Client: How does a small helical binder grip a site made mostly of strands, where hydrophobic side chains lie among polar and charged ones? My target is a SnoaL-like domain-containing protein, possibly just one domain of it, and I start from an 87-residue minibinder.

Target: MTTAQSPLTAHGQDVAVFVQHWYDILSSHEPVEDLLPYVIDDGLEMAFPERTLRGHADFREWYAAVGESFGPQSHIVEKLRTDEHDGLVDVEVTVVWTAKNLSDGGVSALRIDQTWQLVRDPADGTLRIRTYHVGDLNPA

Starting binder: SLKELLEAFIEEKGKRMGYTPEEMKEIKKEFYKIIGKEEVKEQLKEAQKELEENKDDPVEAALIFNRYLVYFFTGPEFQEILKKVLN

A model of the two together, with the target as the first chain:
Amino acid sequence: MTTAQSPLTAHGQDVAVFVQHWYDILSSHEPVEDLLPYVIDDGLEMAFPERTLRGHADFREWYAAVGESFGPQSHIVEKLRTDEHDGLVDVEVTVVWTAKNLSDGGVSALRIDQTWQLVRDPADGTLRIRTYHVGDLNPA
Amino acid sequence: SLKELLEAFIEEKGKRMGYTPEEMKEIKKEFYKIIGKEEVKEQLKEAQKELEENKDDPVEAALIFNRYLVYFFTGPEFQEILKKVLN
């Protein structure tokens, strides 16, 4: 069965494809092992409203907590700007996040501005998140 | 087509939300009522025009589509449908 492909993954550059795949995995809450290759371990800084994550151990704890807090999720990339220089990629993204809150069955919908920095491995060109800062949260 | 892409999105959202086949049938019924409204048809025409104006920049076209997807599925009409069907 053919799964519909997001326009970003069908027509985007490799950074845009990376961003889309990241959000697709988050939305489906796939096993954490599918996301660990997307983030560095030593030096990781992911700033969320509830905590800042440093390394894979923190990421695993955060990801498990997300699965306990929210059911089905959706992440739609509304804006994306990227700039690559010297093996680093600066990312500005606006994502519209919707999720079912497991505690009360309510549905959240937020427009979230984020800034990331990716590192590109010079040996094989793979991308990983080094910094990931969740900024303004607005009603969607 | 934009309509077909919106249909695919509602199917995917239904799977993620765990809707029963009966709930999905009601959601689709309301979806087709919404996209049949004249003001929505006009919005779909405007969306299609903006996508055509950007056809030579596939990444920008994808972002434009995503903005319209957000507009439709977070708008009050769709939120009311979800409340009626699932509550």
């Amino acid at each position: 069965m053919t799964t519909a492909q997001s326009p970003l993954t069908a027509h985007g550059q490799d950074v845009a494809v990376f961003v889309q795949h990241w959000y697709d995995i988050l939305s489906s809450h796939e096993p954490v092992e599918d996301l660990l290759p997307y983030v560095i371990d030593d030096g990781l800084e992911m700033a969320f409203p509830e905590r800042t994550l440093r390394g894979h151990a923190d990421f695993r704890e955060w990801y498990a907590a997300v699965g306990e807090s929210f059911g089905p999720q959706s992440h739609i990339v509304e804006k994306l700007r990227t700039d690559e220089h010297d093996g680093l990629v600066d990312v500005e993204v606006t994502v519209v996040w919707t999720a079912k809150n497991l505690s009360d069955g309510g549905v959240s919908a937020l427009r979230i501005d984020q800034t990331w920095q990716l590192v590109r491995d010079p040996a094989d060109g793979t991308l990983r998140i080094r910094t990931y800062h969740v900024g303004d949260l607005n009603p969607a | 087509s934009l309509k077909e892409l919106l249909e695919a999105f509602i199917e995917e959202k239904g799977k993620r939300m765990g809707y029963t086949p009966e709930e999905m049938k009601e959601i689709k019924k309301e979806f087709y009522k919404i996209i049949g409204k004249e003001e929505v048809k006009e919005q779909l025409k405007e969306a299609q025009k903006e996508l055509e104006e950007n056809k030579d920049d596939p990444v920008e076209a994808a972002l434009i589509f995503n903005r319209y997807l957000v507009y439709f599925f977070t708008g009050p009409e769709f939120q009311e449908i979800l409340k009626k069907v699932l509550n």

Consultant: It has to cover the hydrophobic groups while leaving the polar ones either water or a hydrogen-bond partner. Every structure and change in binding here is a computational prediction, unconfirmed by measurement. Initially, the binder's helix 4 lies against target L8, I76, V77, K79, L80 and V96, and its N66 hydrogen-bonds to the V77 backbone. Helix 1 reaches target S27 and P72.

Client: Do L to K at position 69 and V to A at position 70, both in helix 4, make the binder less effective?

Consultant: Yes, it is predicted to be less effective, so the start remains the running best. Binder L69 and V70 both cover target I76, and V70 also meets V96. The mutant cannot be placed reliably. Losing hydrophobic cover is a plausible cause, though either substitution could be responsible.

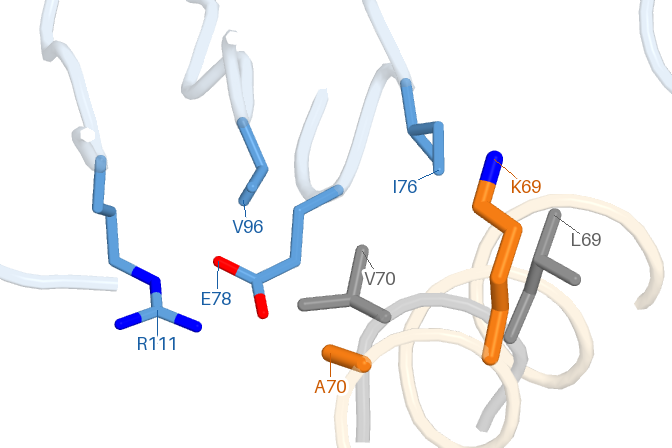
L to K at position 69 and V to A at position 70 are overlaid on the earlier pose, with old side chains gray, new ones orange, and target residues including I76 and V96 blue. In every panel, a dashed line is a polar contact in that particular model; only those that persist from model to model count as bonds in the text.

Client: Following K to Q at position 13, in helix 1, how does the binder compare with the running best?

Consultant: It is predicted to bind better, and Q13 is carried forward. Binder K13 grazes target T98, whereas glutamine grazes target S74. A shorter, neutral side chain may suit this polar spot, but such light contacts explain little.

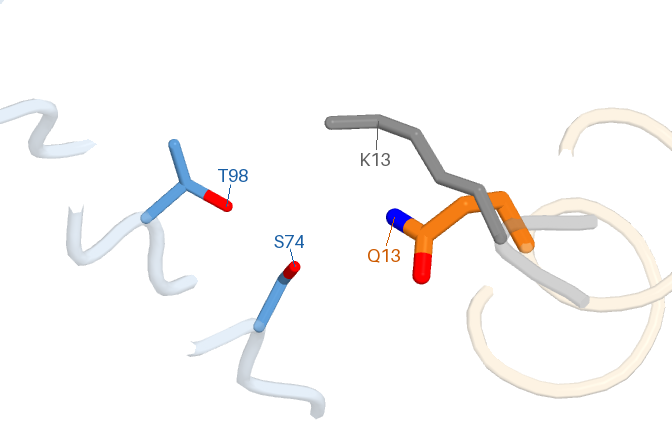
K to Q at position 13 is shown with target S74 and T98.

Client: Should I expect V to K at position 70 and T to F at position 74 to boost binding?

Consultant: No, expect a steep decline. In helix 4 of the running best, V70 rests on target I76 and V96, and T74 on target A140. The mutant has no dependable pose. Burying a charge there may be costly, but the phenylalanine's effect cannot be separated out.

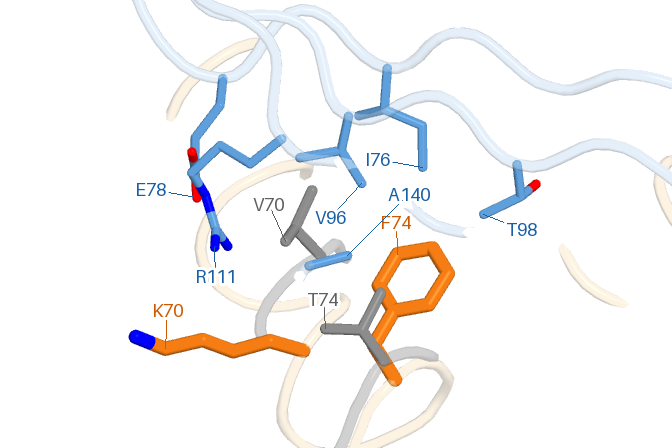
V to K at position 70 and T to F at position 74 are overlaid on the earlier pose near target I76, V96 and A140.

Client: Does R to I at position 16, in helix 1, render the binder less effective?

Consultant: Yes, the prediction is weaker binding, so arginine stays. Binder R16 brushes target S27, S28, P72 and Q73, while isoleucine settles against P72 alone. In this pose, one hydrophobic contact may not repay the lost reach.

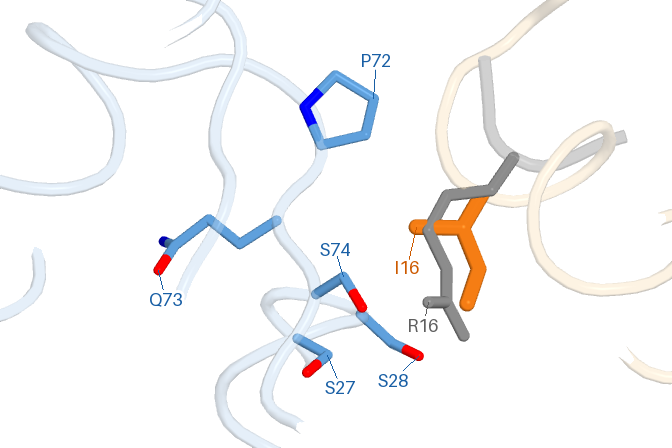
R to I at position 16 is shown with target S27, S28, P72 and Q73.

Client: With R to L at position 16 and V to A at position 59, how does the mutant compare?

Consultant: It is computed to bind worse than the running best. Binder R16 has only those glancing contacts, and V59, in helix 4, skims target L8 and Q13. With the mutant's placement uncertain, the contacts offer no clear explanation.

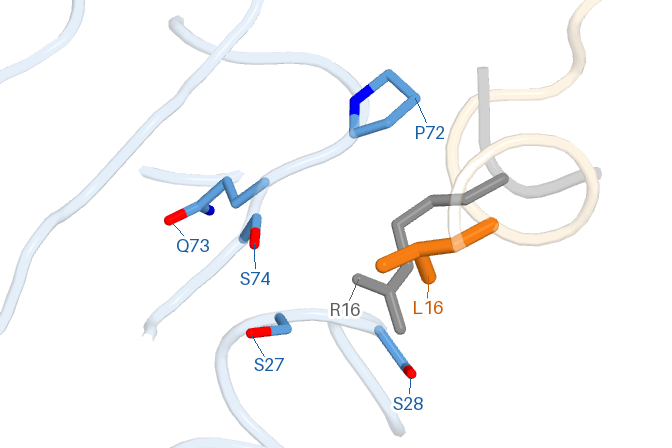
R to L at position 16 is shown with target S27, P72 and Q73.

Client: Should I expect a boost from V to I at position 70, T to Y at position 74 and V to Y at position 85?

Consultant: Yes, a boost is predicted, and all three enter the running best. The pose shifts. Binder I70 keeps target I76 and V96 and adds E78, while binder position 74 trades target A140 for V96 and T98. Loop position 85 has no lasting contact before or after. The larger helix side chains plausibly cover the strands more fully, though no single substitution can take the credit.

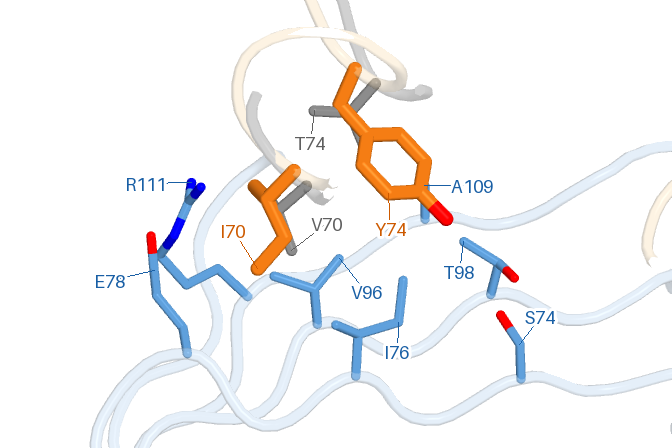
V to I at position 70 and T to Y at position 74 are shown with target I76, E78, V96 and T98.

Client: On this background, does R to I at position 16 make the binder less effective?

Consultant: No, it is modelled as more effective, and I16 is kept. Binder R16's hydrogen bond to the target Q73 backbone gives way to packing against P72 and Q73. Binder Q13 gains a hydrogen bond to target S74, and binder Y74 switches from packing against target T98 to hydrogen-bonding with it. The same substitution loses on the earlier background, so its value probably depends on the shifted pose.

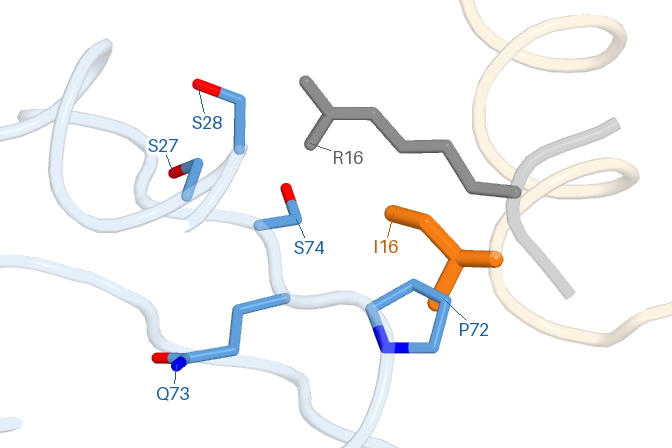
R to I at position 16 is shown with target P72, Q73 and S74.

Client: Following F to L at position 9 and L to F at position 63, how does binding compare?

Consultant: It is predicted to be far worse. Binder F9, in helix 1, contacts target I76, and L63, in helix 4, sits against target V77 and L80. No trustworthy arrangement emerges for the mutant. A rigid ring may fit poorly at 63, but the pair leaves that unsettled.

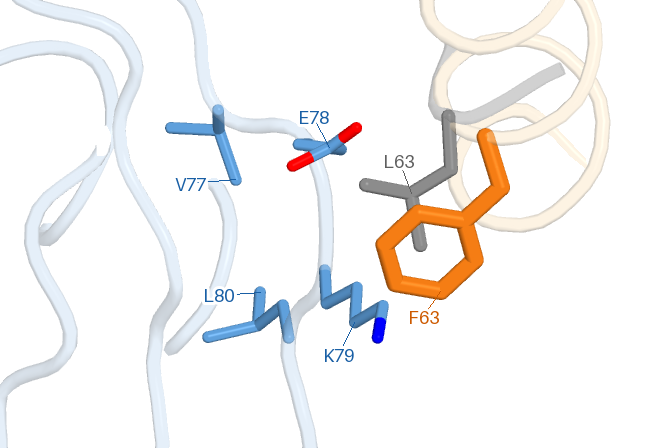
L to F at position 63 is overlaid on the earlier pose near target V77 and L80.

Client: Should I expect L to I at position 63 alone to help?

Consultant: No, expect a large decline. Binder L63's packing against target V77 and L80 gives way to an uncertain pose. Isoleucine is just as large and similarly hydrophobic, but branches nearer the backbone, which suggests that shape matters here.

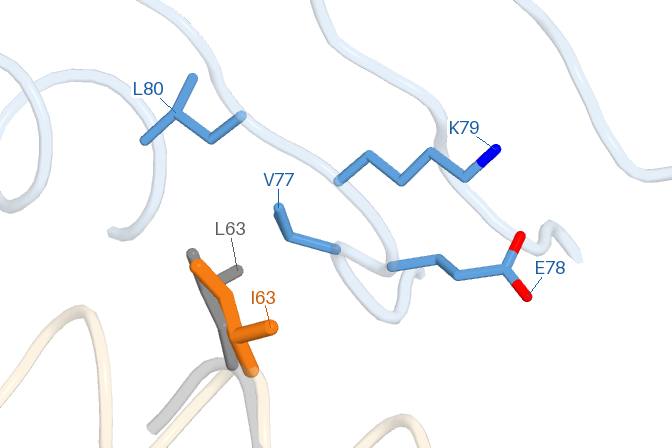
L to I at position 63 is overlaid on the earlier pose near target V77 and L80.

Client: Do P to S at position 58 and L to F at position 63 render the binder less effective?

Consultant: Yes, much less effective in the prediction, with no reliable placement. Binder P58, in helix 4, only grazes target Q13. Disturbing L63's fit against target V77 and L80 seems the likelier cause, although serine may contribute.

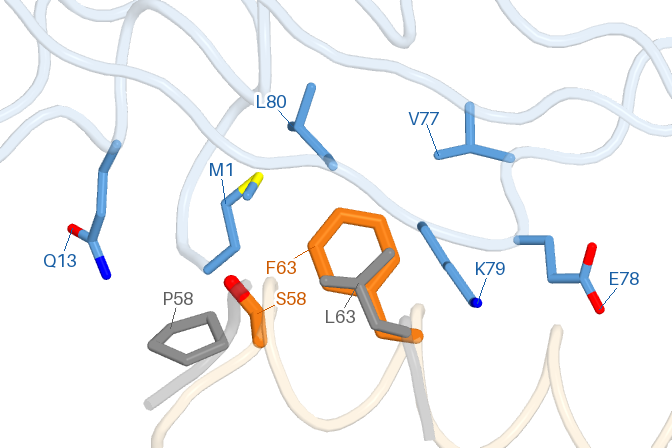
P to S at position 58 and L to F at position 63 are shown with target Q13, V77 and L80.

Client: After G to S at position 75 and L to K at position 86, both in loops, how does the binder compare?

Consultant: It is predicted to bind better and becomes the running best. Binder position 75 has no steady contact either way, and K86 loses leucine's faint touch on target V107. Elsewhere, binder M17 gains packing against target T98, and binder Y74 against target A109. The benefit may be indirect, since the new residues' own contacts do not explain it.

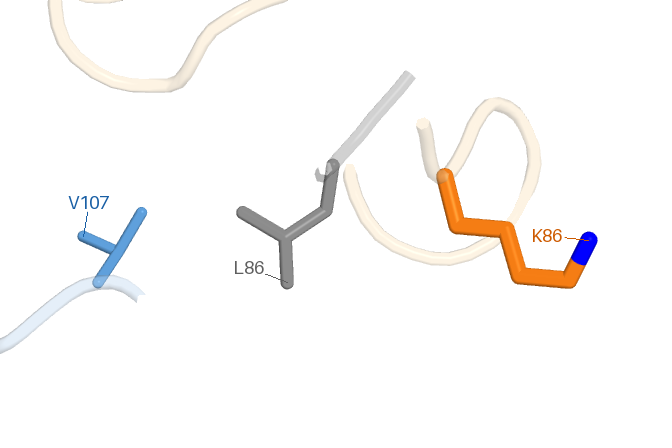
L to K at position 86 is shown with target V107.

Client: Should I expect Q to K at position 13 to boost binding?

Consultant: No, expect a sharp drop. Binder Q13 hydrogen-bonds to target S74, and restoring lysine leaves no convincing pose. Both directions of this swap favor glutamine, perhaps because its amide meets the serine at a suitable distance without burying a charge.

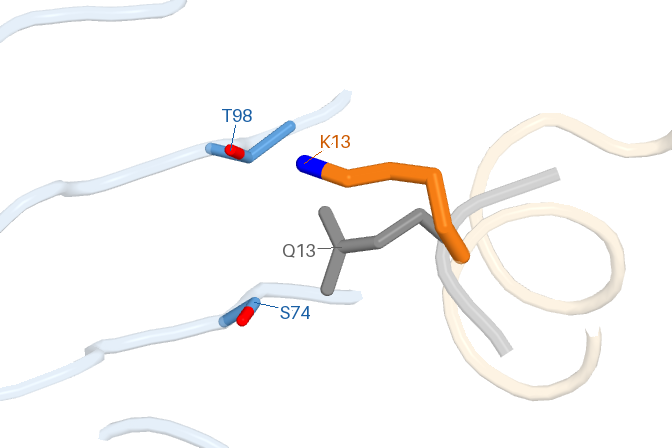
Q to K at position 13 is overlaid on the earlier pose near target S74 and T98.

Client: Do I to Y at position 16 and M to L at position 17 weaken the binder?

Consultant: Yes, predicted binding is far weaker. Binder I16 contacts target P72, Q73, S74 and T98; tyrosine keeps the first two and hydrogen-bonds to the target S27 backbone. Binder position 17 exchanges packing against target T98 and V107 for a backbone hydrogen bond to K100. The new bonds apparently fail to repay the lost packing.

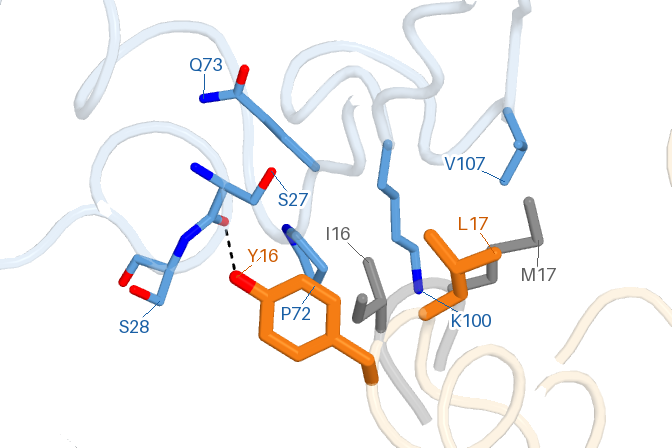
I to Y at position 16 and M to L at position 17 are shown near target S27, P72 and K100, with the old binder overlaid on the new pose.

Client: Following I to N at position 16, I to V at position 70 and Y to T at position 74, how does the mutant compare?

Consultant: It is computed to bind far worse. Binder N16 holds no steady contact, V70 loses target E78, and T74 retains only target A140. The pose shifts: binder L69 and F73 replace F9 on target I76, and binder M17 leaves target V107 and gains P72. Thinner coverage across the three positions probably outweighs those additions.

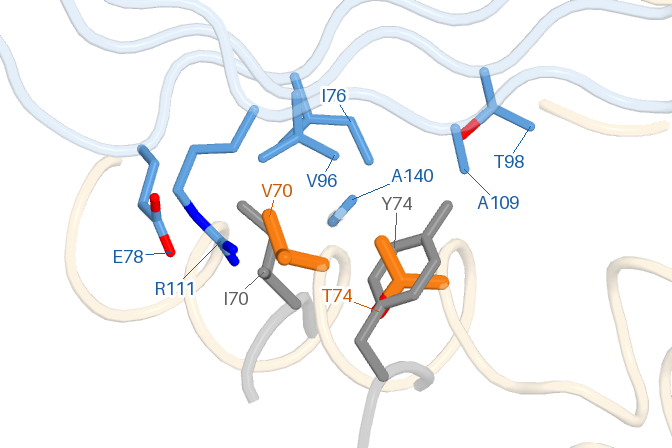
I to V at position 70 and Y to T at position 74 are shown with target E78, V96, T98 and A140.

Client: Should I expect a boost from G to Y at position 18, V to L at position 59 and L to E at position 63?

Consultant: No, expect a severe decline. Binder G18, in a loop, skims target K100, V59 meets target Q13 and A16, and L63 lies against target V77, K79 and L80. The mutant's pose is unresolved. Glutamate may be costly to bury even near K79, though the two bulkier residues could also interfere.

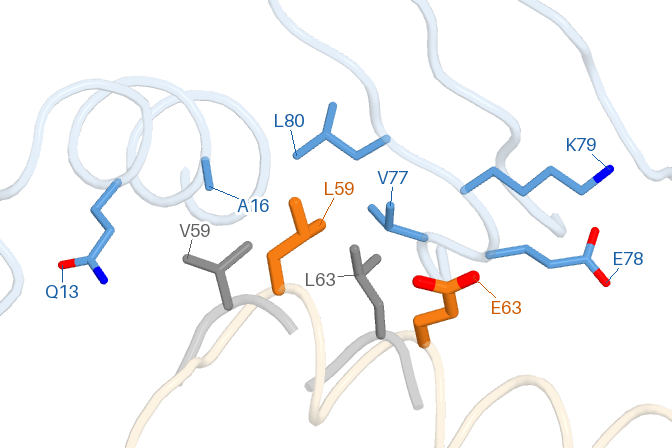
V to L at position 59 and L to E at position 63 are overlaid on the earlier pose near target A16, V77 and L80.

Client: Do P to Q at position 58, L to P at position 63 and Y to F at position 74 make the binder less effective?

Consultant: Yes, it is predicted to be far less effective, and cannot be positioned with confidence. Proline may distort helix 4 where it meets target V77 and L80, and phenylalanine lacks the hydroxyl that binder Y74 offers target T98. Neither effect is separable from replacing binder P58, which lightly touches target Q13.

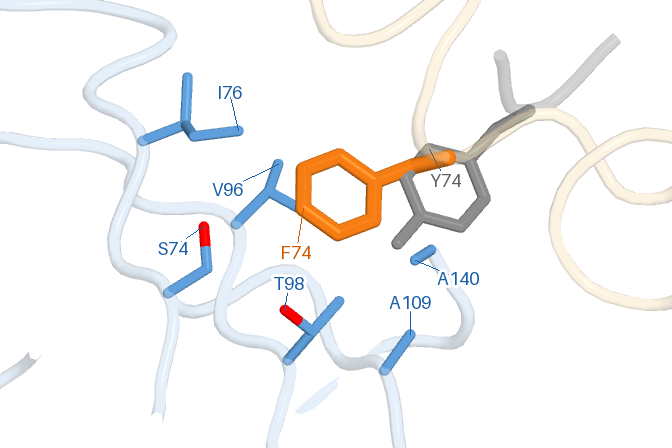
Y to F at position 74 is shown with target V96, T98 and A109.

Client: Following F to P at position 9, how does the binder compare?

Consultant: Modelled binding is far worse than for the running best. Binder F9 leans on target I76, whereas the mutant finds no settled pose. Proline lacks a backbone amide hydrogen and may disrupt helix 1.

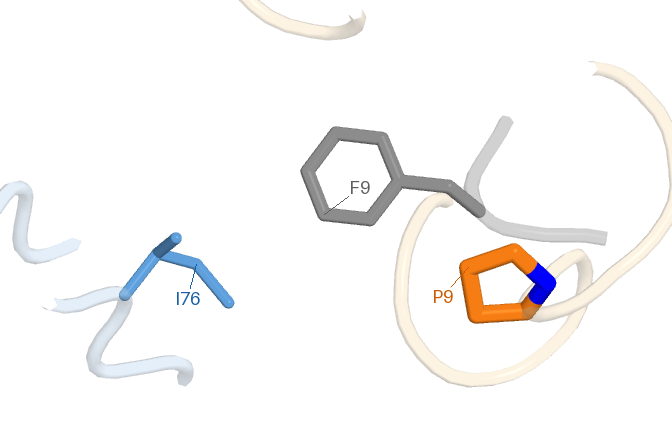
F to P at position 9 is overlaid on the earlier pose near target I76.

Client: Should I expect F to A at position 9 to boost binding?

Consultant: Yes, a boost is expected, and A9 is kept. Alanine gives up the ring's contact with target I76, but binder Q13 now packs there. Alanine favors helices, so proline's penalty probably reflects backbone disruption more than the missing ring.

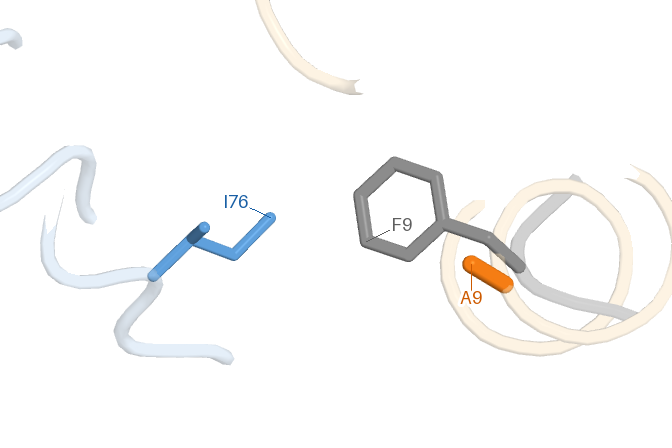
F to A at position 9 is shown with target I76.

Client: Which design is best overall?

Consultant: This last one, which has a confidently modelled interface and is predicted to bind far better than the start. It carries the new residues A9, Q13, I16, I70, Y74, S75, Y85 and K86.

Final binder: SLKELLEAAIEEQGKIMGYTPEEMKEIKKEFYKIIGKEEVKEQLKEAQKELEENKDDPVEAALIFNRYLIYFFYSPEFQEILKKYKN

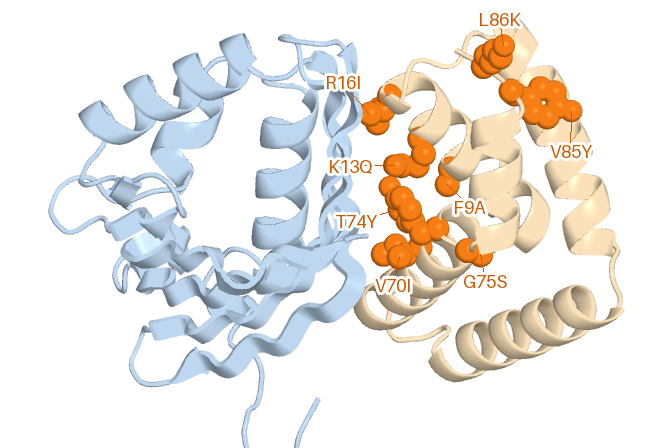
The final complex shows the target in pale blue and the binder in pale orange, with side chains that differ from the start as orange spheres.

Client: What does this target want from a binder?

Consultant: The predictions favor closely fitted hydrophobic side chains interspersed with neutral hydrogen-bonding groups. On binder helix 4, that means leucine at 63 against target V77, K79 and L80, and isoleucine at 70 across target I76, E78 and V96. Tyrosine at 74, adopted together with that isoleucine, covers target V96, A109 and A140 and hydrogen-bonds to T98. Binder V59 meets target A16, binder N66 bonds to the target V77 backbone, and binder R67 lies against target E78, though no mutant isolates their value.

On helix 1, the predictions favor glutamine at 13 for target S74 and I76, with a small, helix-friendly alanine at 9. In the shifted pose they prefer isoleucine at 16 against target P72, Q73, S74 and T98, while binder M17 reaches target V107.

They disfavor lysine at 13, proline at 9 and even isoleucine at 63. Mutants with several substitutions also caution against charge at 63 or 70, a ring at 63, smaller side chains at 70 and 74, and giving up broad packing for isolated hydrogen bonds.